A nanobody against a bacterial BolA family transcriptional regulator

The target was a bacterial BolA family transcriptional regulator, with the sequence MSLENKIIQQLQQFSPIHLRVDNESDMHAGPPNRETHFRVEMVAEAFQGLSRVGRHQLIYGLFGDDFQAGLHALSLHLYAPDEWQGHAPQSPQCAGNH

The starting nanobody, numbered sequentially like the target, was QVQLVESVGGLVQPGDSLRLSCAASGPLDGVLAFAWFRQVPGKEREFVSHIFGGGGTNYADSVEGRFTISRDSAKRTVYLQMNTLAPEDTAAYYCAALSGGKGSLLSVSGYDSWGQGTLVTVSS

Folding the sequences together gives this model.
């Protein structure tokens, strides 16, 4: 199972209203088909009332072993349902969709 | 299914301290968070504190600065250190765990395993 699919599977435990996981490894130097850099955009009830730091601590804590095994960066864009506007900025800030 | 058993609570005086423990058993590798809730008789259970697998913590405003949640993974135990207890802290205290939930982690709906509760009484 790819790291991308593993990330999706682990985050589904929160029953997110919205979940997008993008492999951004090709934006960095290295061989093709790497799984080193990911962007997560997620909306879940679990984040309601939590600070940004609390949300990041919750999610980063799931991937400690993966950071030791080749995951270099996990860019988190985490929203409670009442904060969601239908989209969020991509990382880096591109003039793109999504 | 994760099983949770709280320590015996107690009757204490205002200003006293008390530490509760919660023994956890079962499939703990999938547990994402542990929490403490409390329930004053006749009211809904309310959030007290939680601790995430990575160590992050959060507290209800009414207990922040007085209560501390911690865990000892080797002993499979979660603790709630309660300092400067006041009569308004009188409640049944419940340990909870999240293995896969749908709700806010500040509410009952965020947790899918629960202990039986233990009574803490702070005399008036």
């Amino acid at each position: 199972m790819s790291l991308e699919n593993k990330i999706i599977q682990q985050l589904q435990q929160f029953s997110p209203i919205h979940l997008r996981v993008d492999n951004e490894s090709d934006m960095h130097a290295g061989p093709p088909n790497r799984e080193t850099h990911f962007r997560v955009e997620m909306v879940a009830e679990a984040f309601q009332g939590l600070s940004r730091v609390g949300r990041h601590q919750l999610i980063y804590g799931l991937f400690g072993d993966d950071f030791q095994a080749g995951l270099h960066a996990l860019s988190l864009h985490l929203y409670a349902p009442d904060e969601w506007q239908g989209h969020a900025p991509q990382s880096p800030q591109c003039a793109g969709n999504h | 299914q994760v099983q949770l058993v709280e320590s015996v609570g107690g009757l204490v005086q205002p200003g006293d301290s008390l530490r509760l423990s919660c023994a956890a058993s079962g499939p703990l590798d999938g547990v994402l968070a542990f929490a403490w809730f409390r329930q004053v008789p006749g009211k809904e259970r309310e959030f007290v504190s939680h601790i995430f697998g990575g160590g992050g913590t959060n507290y209800a405003d009414s207990v922040e600065g007085r209560f501390t949640i911690s865990r000892d993974s080797a002993k499979r135990t979660v603790y709630l250190q309660m300092n400067t207890l006041a009569p308004e802290d009188t409640a049944a205290y419940y340990c909870a765990a999240l293995s896969g939930g749908k709700g806010s982690l500040l509410s009952v709906s965020g947790y899918d395993s629960w202990g039986q509760g233990t009574l803490v009484t702070v005399s008036s």

All structures and effects on binding were computed, and none was measured.

Following the change of binder asparagine 58 to serine, predicted binding was greatly reduced. Asn58, in CDR2, had only grazed target Leu50, yet the serine variant could not be placed reliably on the target. So faint a contact did not explain the loss.

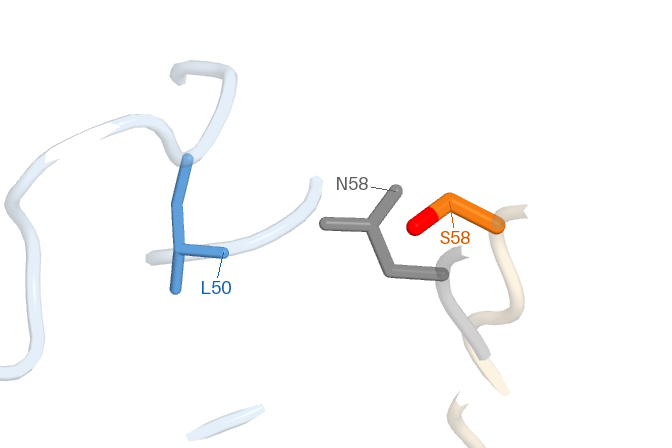
Asparagine 58 to serine near target Leu50, with the old side chain gray, the new one orange and target residues blue. Throughout, dashed lines are the polar contacts of just the one model drawn; only those that persist from model to model count as bonds in the text.

When leucine 98 to methionine was introduced into CDR3, modelled binding improved. Leu98 had rested against target Phe14, whereas Met98 made no consistent contact, but the binder's Gly103 gained a backbone hydrogen bond with target Ala46. The flexible, unbranched methionine may have let the loop settle differently. This variant became the running best.

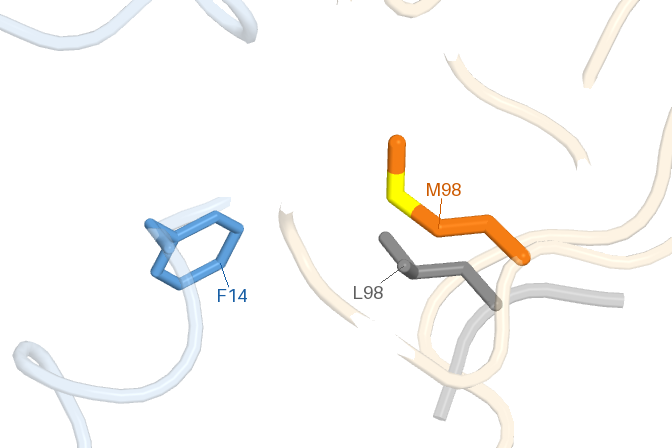
Leucine 98 to methionine, with target Phe14.

Predicted affinity after glycine 54 to alanine together with glycine 103 to threonine stood far below that of the running best. Gly54, in CDR2, had brushed target Gly61, and Gly103, in CDR3, had formed backbone hydrogen bonds with target Glu45 and Ala46. No dependable complex emerged. Glycine permits tight turns and close approaches, so either added side chain might have interfered.

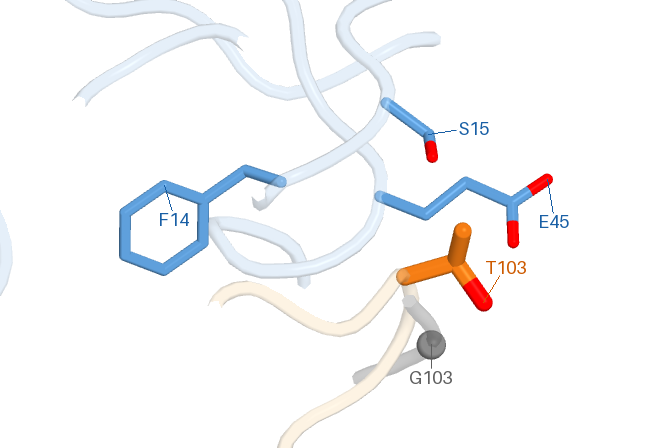
Glycine 103 to threonine, with target Phe14, Ser15 and Glu45.

The lysine 102 to arginine variant was predicted to bind more weakly than the running best. Lys102, in CDR3, had lain against target Ser15. Arginine kept the positive charge in a broader group, but the variant's placement was too uncertain to show what that group did.

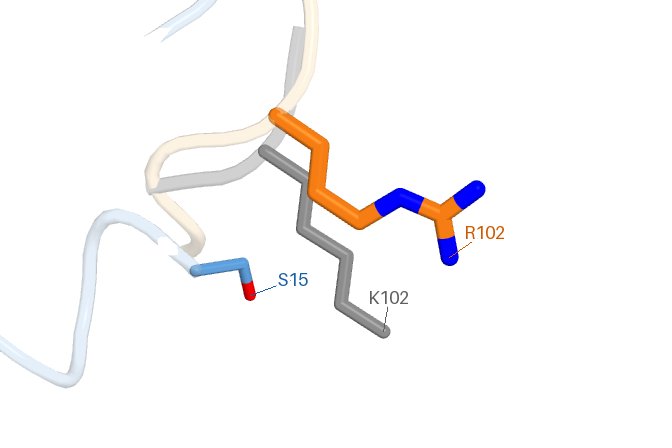
Lysine 102 to arginine, with target Ser15.

The binder bearing leucine 105 to phenylalanine was expected to stick far worse than the running best. Leu105, in CDR3, had nestled against target Ala46 and Leu58, and the variant found no convincing binding position. The ring was also hydrophobic, which suggested a problem of size or shape.

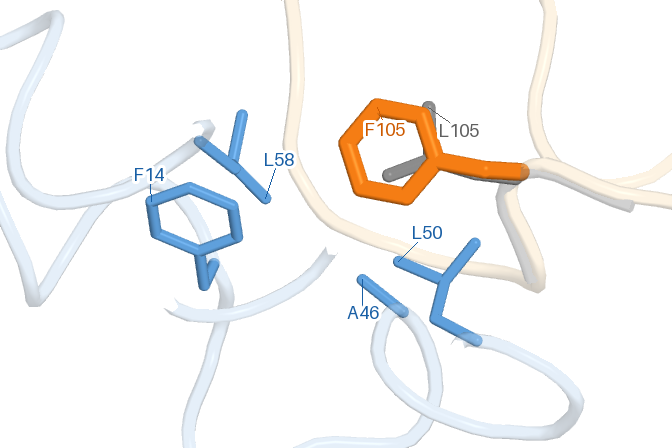
Leucine 105 to phenylalanine, with target Phe14, Ala46, Leu50 and Leu58.

Following glycine 56 to proline in CDR2 and serine 99 to arginine in CDR3, computed binding was sharply reduced. The original residues had only skimmed target Gln57 and Gln13, respectively, and the new complex was poorly defined. Proline restricted the backbone and arginine added bulk and charge, but their effects could not be separated.

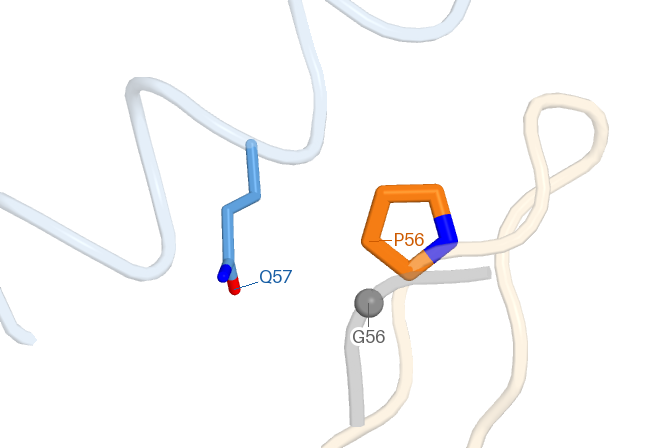
Glycine 56 to proline, with target Gln57.

When leucine 32 to proline was introduced into CDR1, predicted binding improved. Leu32 had packed against target Gln13 and Phe14, and Pro32 kept both while also reaching Leu62. The binder's Phe52 now met target Leu50 and its Met98 met target Phe14, although Gly103 lost its bond to target Ala46. The compact, rigid ring probably seated the binder more snugly on this nonpolar surface. Pro32 joined Met98 in the running best.

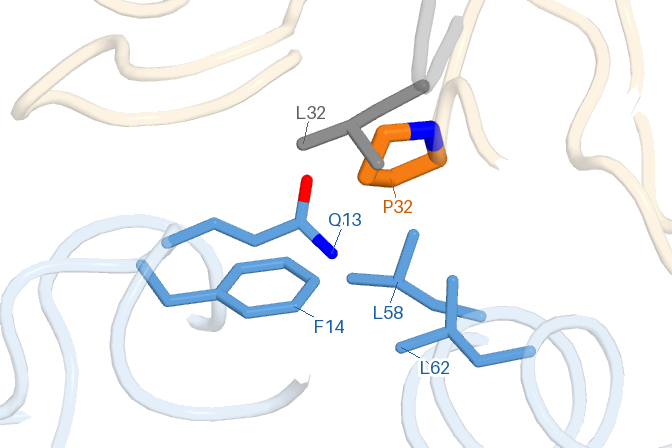
Leucine 32 to proline, with target Gln13, Phe14, Leu58 and Leu62.

Modelled affinity after glycine 56 to phenylalanine together with leucine 105 to phenylalanine stood far below that of the running best. Where Gly56 had only grazed target Gln57, Phe56 covered Val53, Gly54 and Gln57, while the binder's Phe52 lost contact with Gln57. Phe105 kept target Ala46 and Leu58 and added Phe14. Extra contact thus did not ensure a better fit, and the earlier result for Phe105 alone made it the likelier cause.

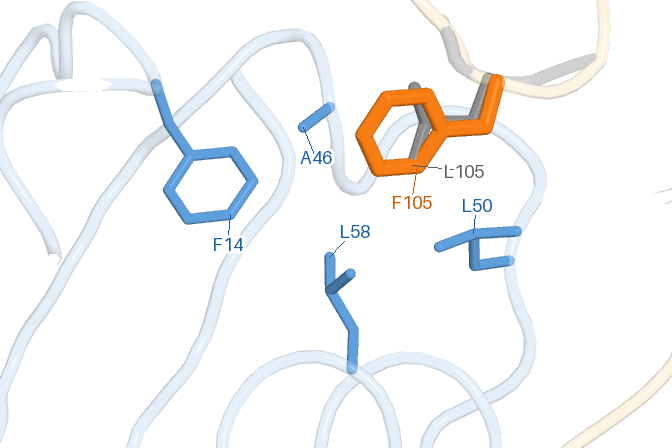
Leucine 105 to phenylalanine, with target Phe14, Ala46, Leu50 and Leu58.

The variant combining glycine 56 to phenylalanine with lysine 102 to arginine was predicted to bind tighter than the running best. Phe56 again lay over target Val53, Gly54 and Gln57, taking over the last from the binder's Phe52, and Arg102 touched target Ser15 as lysine had. The binder's Ser104 gained a backbone hydrogen bond with target Glu45 and packed against Gln48.

A flat ring plausibly suited the target helix, where Gly54 left room for a close approach. Since Arg102 alone had fared worse in an earlier design, Phe56 seemed the likelier contributor, though this variant did not isolate it. Both changes were carried forward.

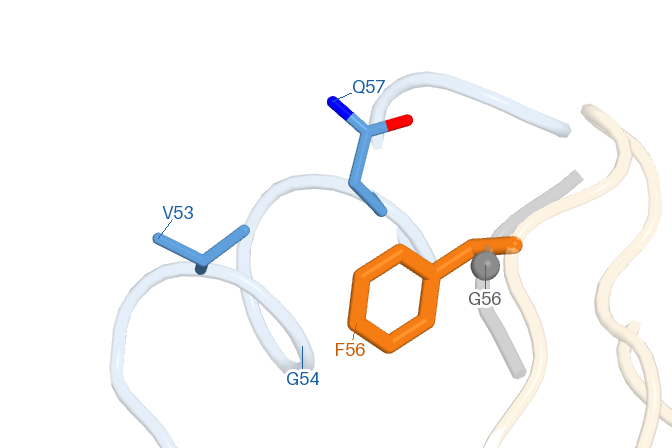
Glycine 56 to phenylalanine, with target Val53, Gly54 and Gln57.

The binder bearing glycine 103 to serine was expected to stick far worse than the running best. The backbone of Gly103 had hydrogen-bonded to target Glu45, whereas Ser103 merely brushed Glu45 and Ala46. A new backbone bond between binder Gly101 and target Gln13 suggested that the loop had shifted, without making up the loss.

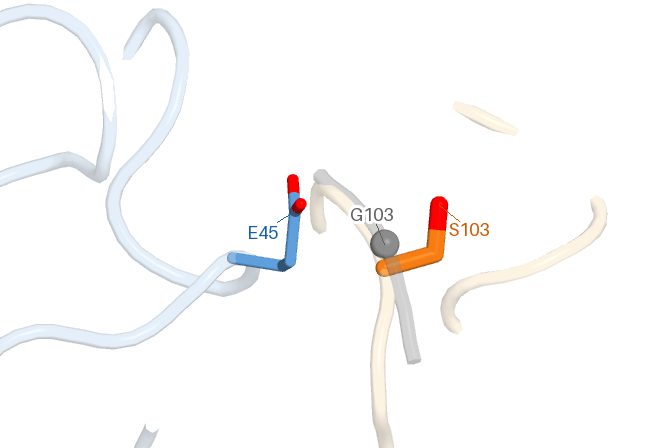
Glycine 103 to serine, with target Glu45.

Following glycine 103 to methionine, predicted binding was greatly reduced. In place of a complex with glycine's bond to target Glu45, there was no trustworthy arrangement at all. A long nonpolar side chain apparently served no better than a small polar one.

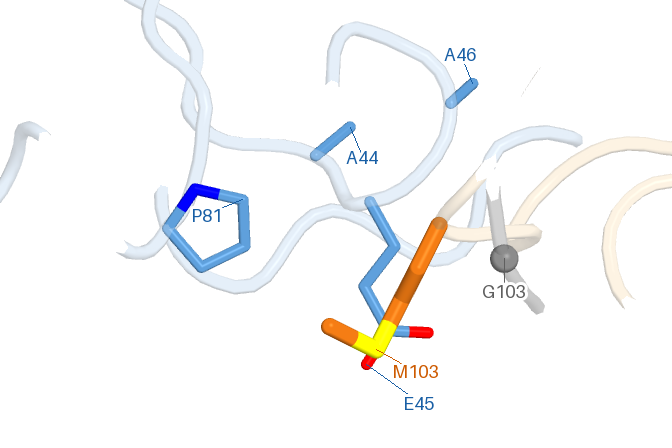
Glycine 103 to methionine, laid onto the earlier design's pose, with target Ala44, Glu45, Ala46 and Pro81.

When glycine 103 to asparagine was introduced, modelled binding declined steeply. Like serine, Asn103 lost the bond to target Glu45 and only grazed Glu45 and Ala46, while binder Gly101 bonded to target Gln13. Such different replacements faring alike implied that the loop needed glycine's backbone freedom or its lack of a side chain.

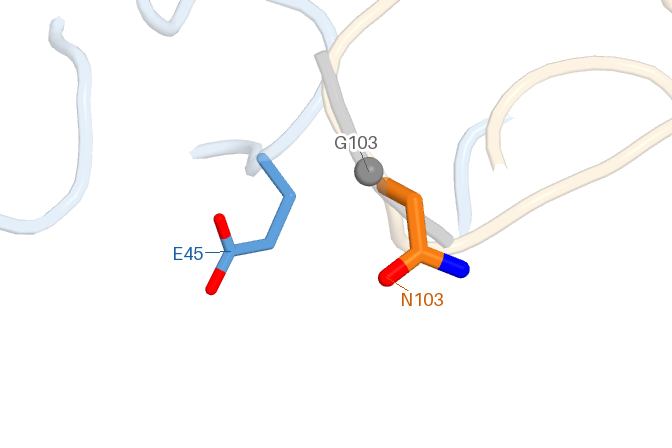
Glycine 103 to asparagine, with target Glu45.

Predicted affinity after proline 32 to leucine together with leucine 106 to threonine stood far below that of the running best. Pro32 had contacted target Gln13, Phe14 and Leu62, and Leu106, in CDR3, had covered target Gly49 and Leu50. The variant could not be docked with confidence. One change undid an earlier gain and the other put a smaller, polar residue on a nonpolar patch, so both may have contributed.

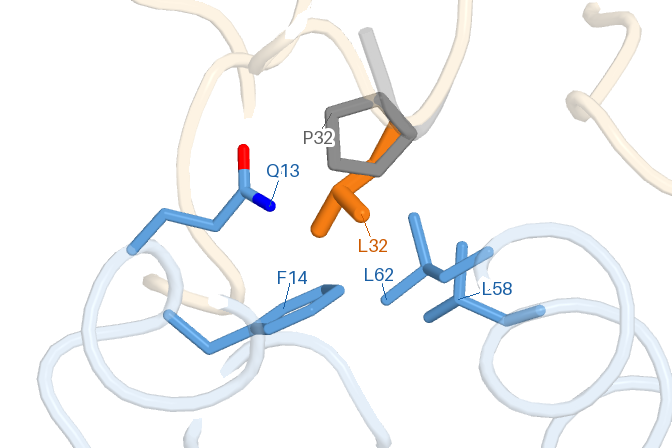
Proline 32 to leucine, laid onto the earlier design's pose, with target Gln13, Phe14, Leu58 and Leu62.

The phenylalanine 56 to asparagine variant was computed to bind much more weakly than the running best. Asn56 still touched target Gly54 and Gln57 but no longer reached Val53. This single change showed that the phenylalanine mattered, probably by burying the valine's nonpolar surface as a short amide could not.

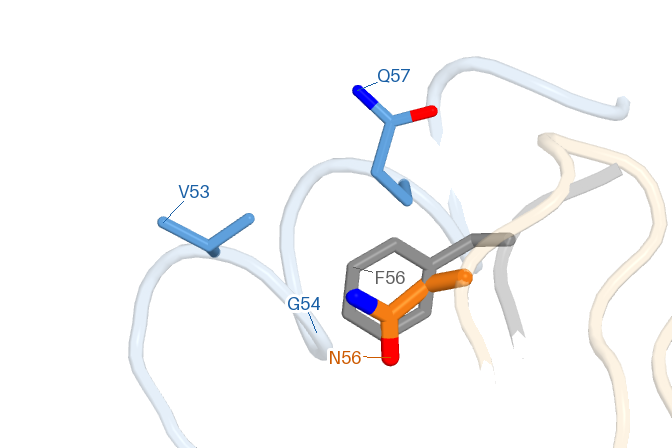
Phenylalanine 56 to asparagine, with target Val53, Gly54 and Gln57.

The binder bearing glycine 54 to arginine was expected to stick worse than the running best. Its Gly54 had lightly touched target Gly61, and Arg54 made only glancing contact with Gln57, Gly61 and Gly64. The long, charged side chain seemingly gained too little to repay the loss of a flexible glycine.

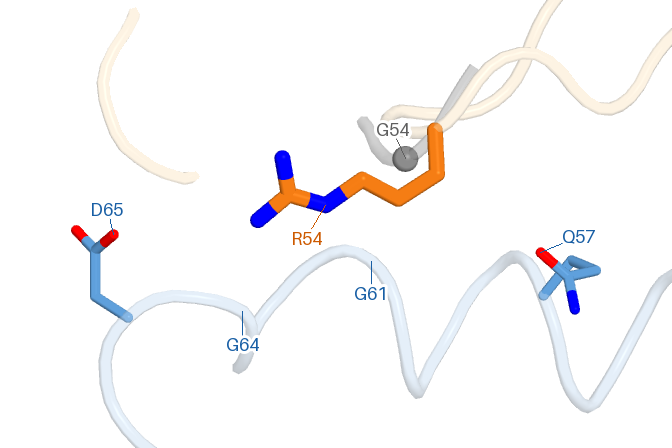
Glycine 54 to arginine, with target Gln57, Gly61, Gly64 and Asp65.

Following serine 104 to leucine, predicted binding was greatly reduced. Ser104, in CDR3, had shared a backbone hydrogen bond with target Glu45, packed against Gln48 and hydrogen-bonded to that residue's backbone. The leucine variant had no well-defined complex, perhaps because it replaced a hydroxyl with nonpolar bulk beside the target's polar main chain.

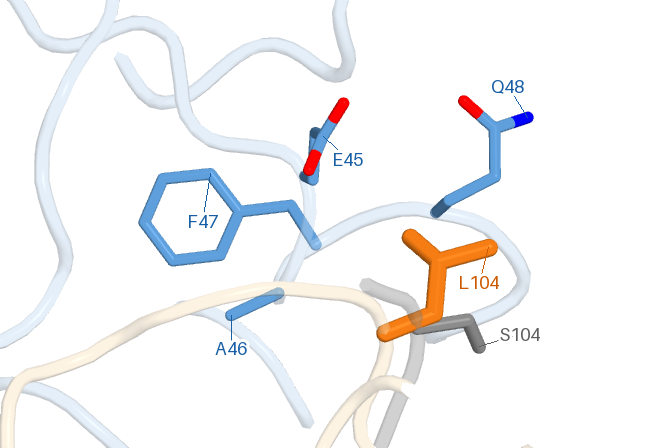
Serine 104 to leucine, laid onto the earlier design's pose, with target Glu45, Ala46, Phe47 and Gln48.

When leucine 105 to aspartate was introduced, modelled binding declined steeply. Leu105 had packed against target Ala46 and Leu58, and no reliable placement was found with aspartate. Burying a charge there would probably have been costly. Taken with the phenylalanine variants, this suggested that the site required both leucine's hydrophobicity and its shape.

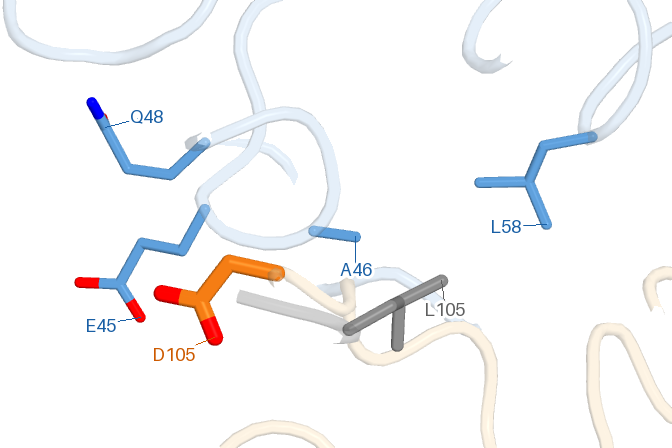
Leucine 105 to aspartate, laid onto the earlier design's pose, with target Glu45, Ala46, Gln48 and Leu58.

The best design overall carried leucine 32 to proline, glycine 56 to phenylalanine, leucine 98 to methionine and lysine 102 to arginine. It was predicted to bind far better than the starting nanobody, with moderate confidence in its interface. Its sequence was QVQLVESVGGLVQPGDSLRLSCAASGPLDGVPAFAWFRQVPGKEREFVSHIFGGGFTNYADSVEGRFTISRDSAKRTVYLQMNTLAPEDTAAYYCAAMSGGRGSLLSVSGYDSWGQGTLVTVSS

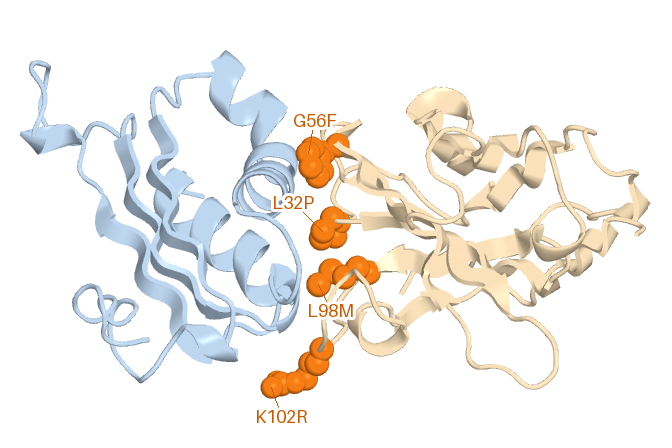
The final complex, with the target pale blue, the binder pale orange and side chains that differ from the start as orange spheres.

The predictions favored a binder that covered the target's nonpolar surface with closely fitted side chains. Compact Pro32 lay on target Gln13, Phe14 and Leu62, with flexible Met98 also on Phe14. Aromatic Phe56 covered target Val53, Gly54 and Gln57, and Phe52, never varied, met target Leu50, Gly54 and Leu58. Aliphatic Leu105 fitted target Ala46 and Leu58, and Leu106 lay on target Gly49 and Leu50.

Beside this surface, they favored small residues able to hydrogen-bond, with binder Gly103 and Ser104 holding target Glu45 and Gln48. Binder Arg102 rested on target Ser15, with no demonstrated advantage over lysine. On the binder, the predictions argued against any side chain at 103, nonpolar bulk at 104, a ring or negative charge at 105 and a short polar residue at 56. They also favored retaining its Gly54 and Asn58, however slight their contacts appeared.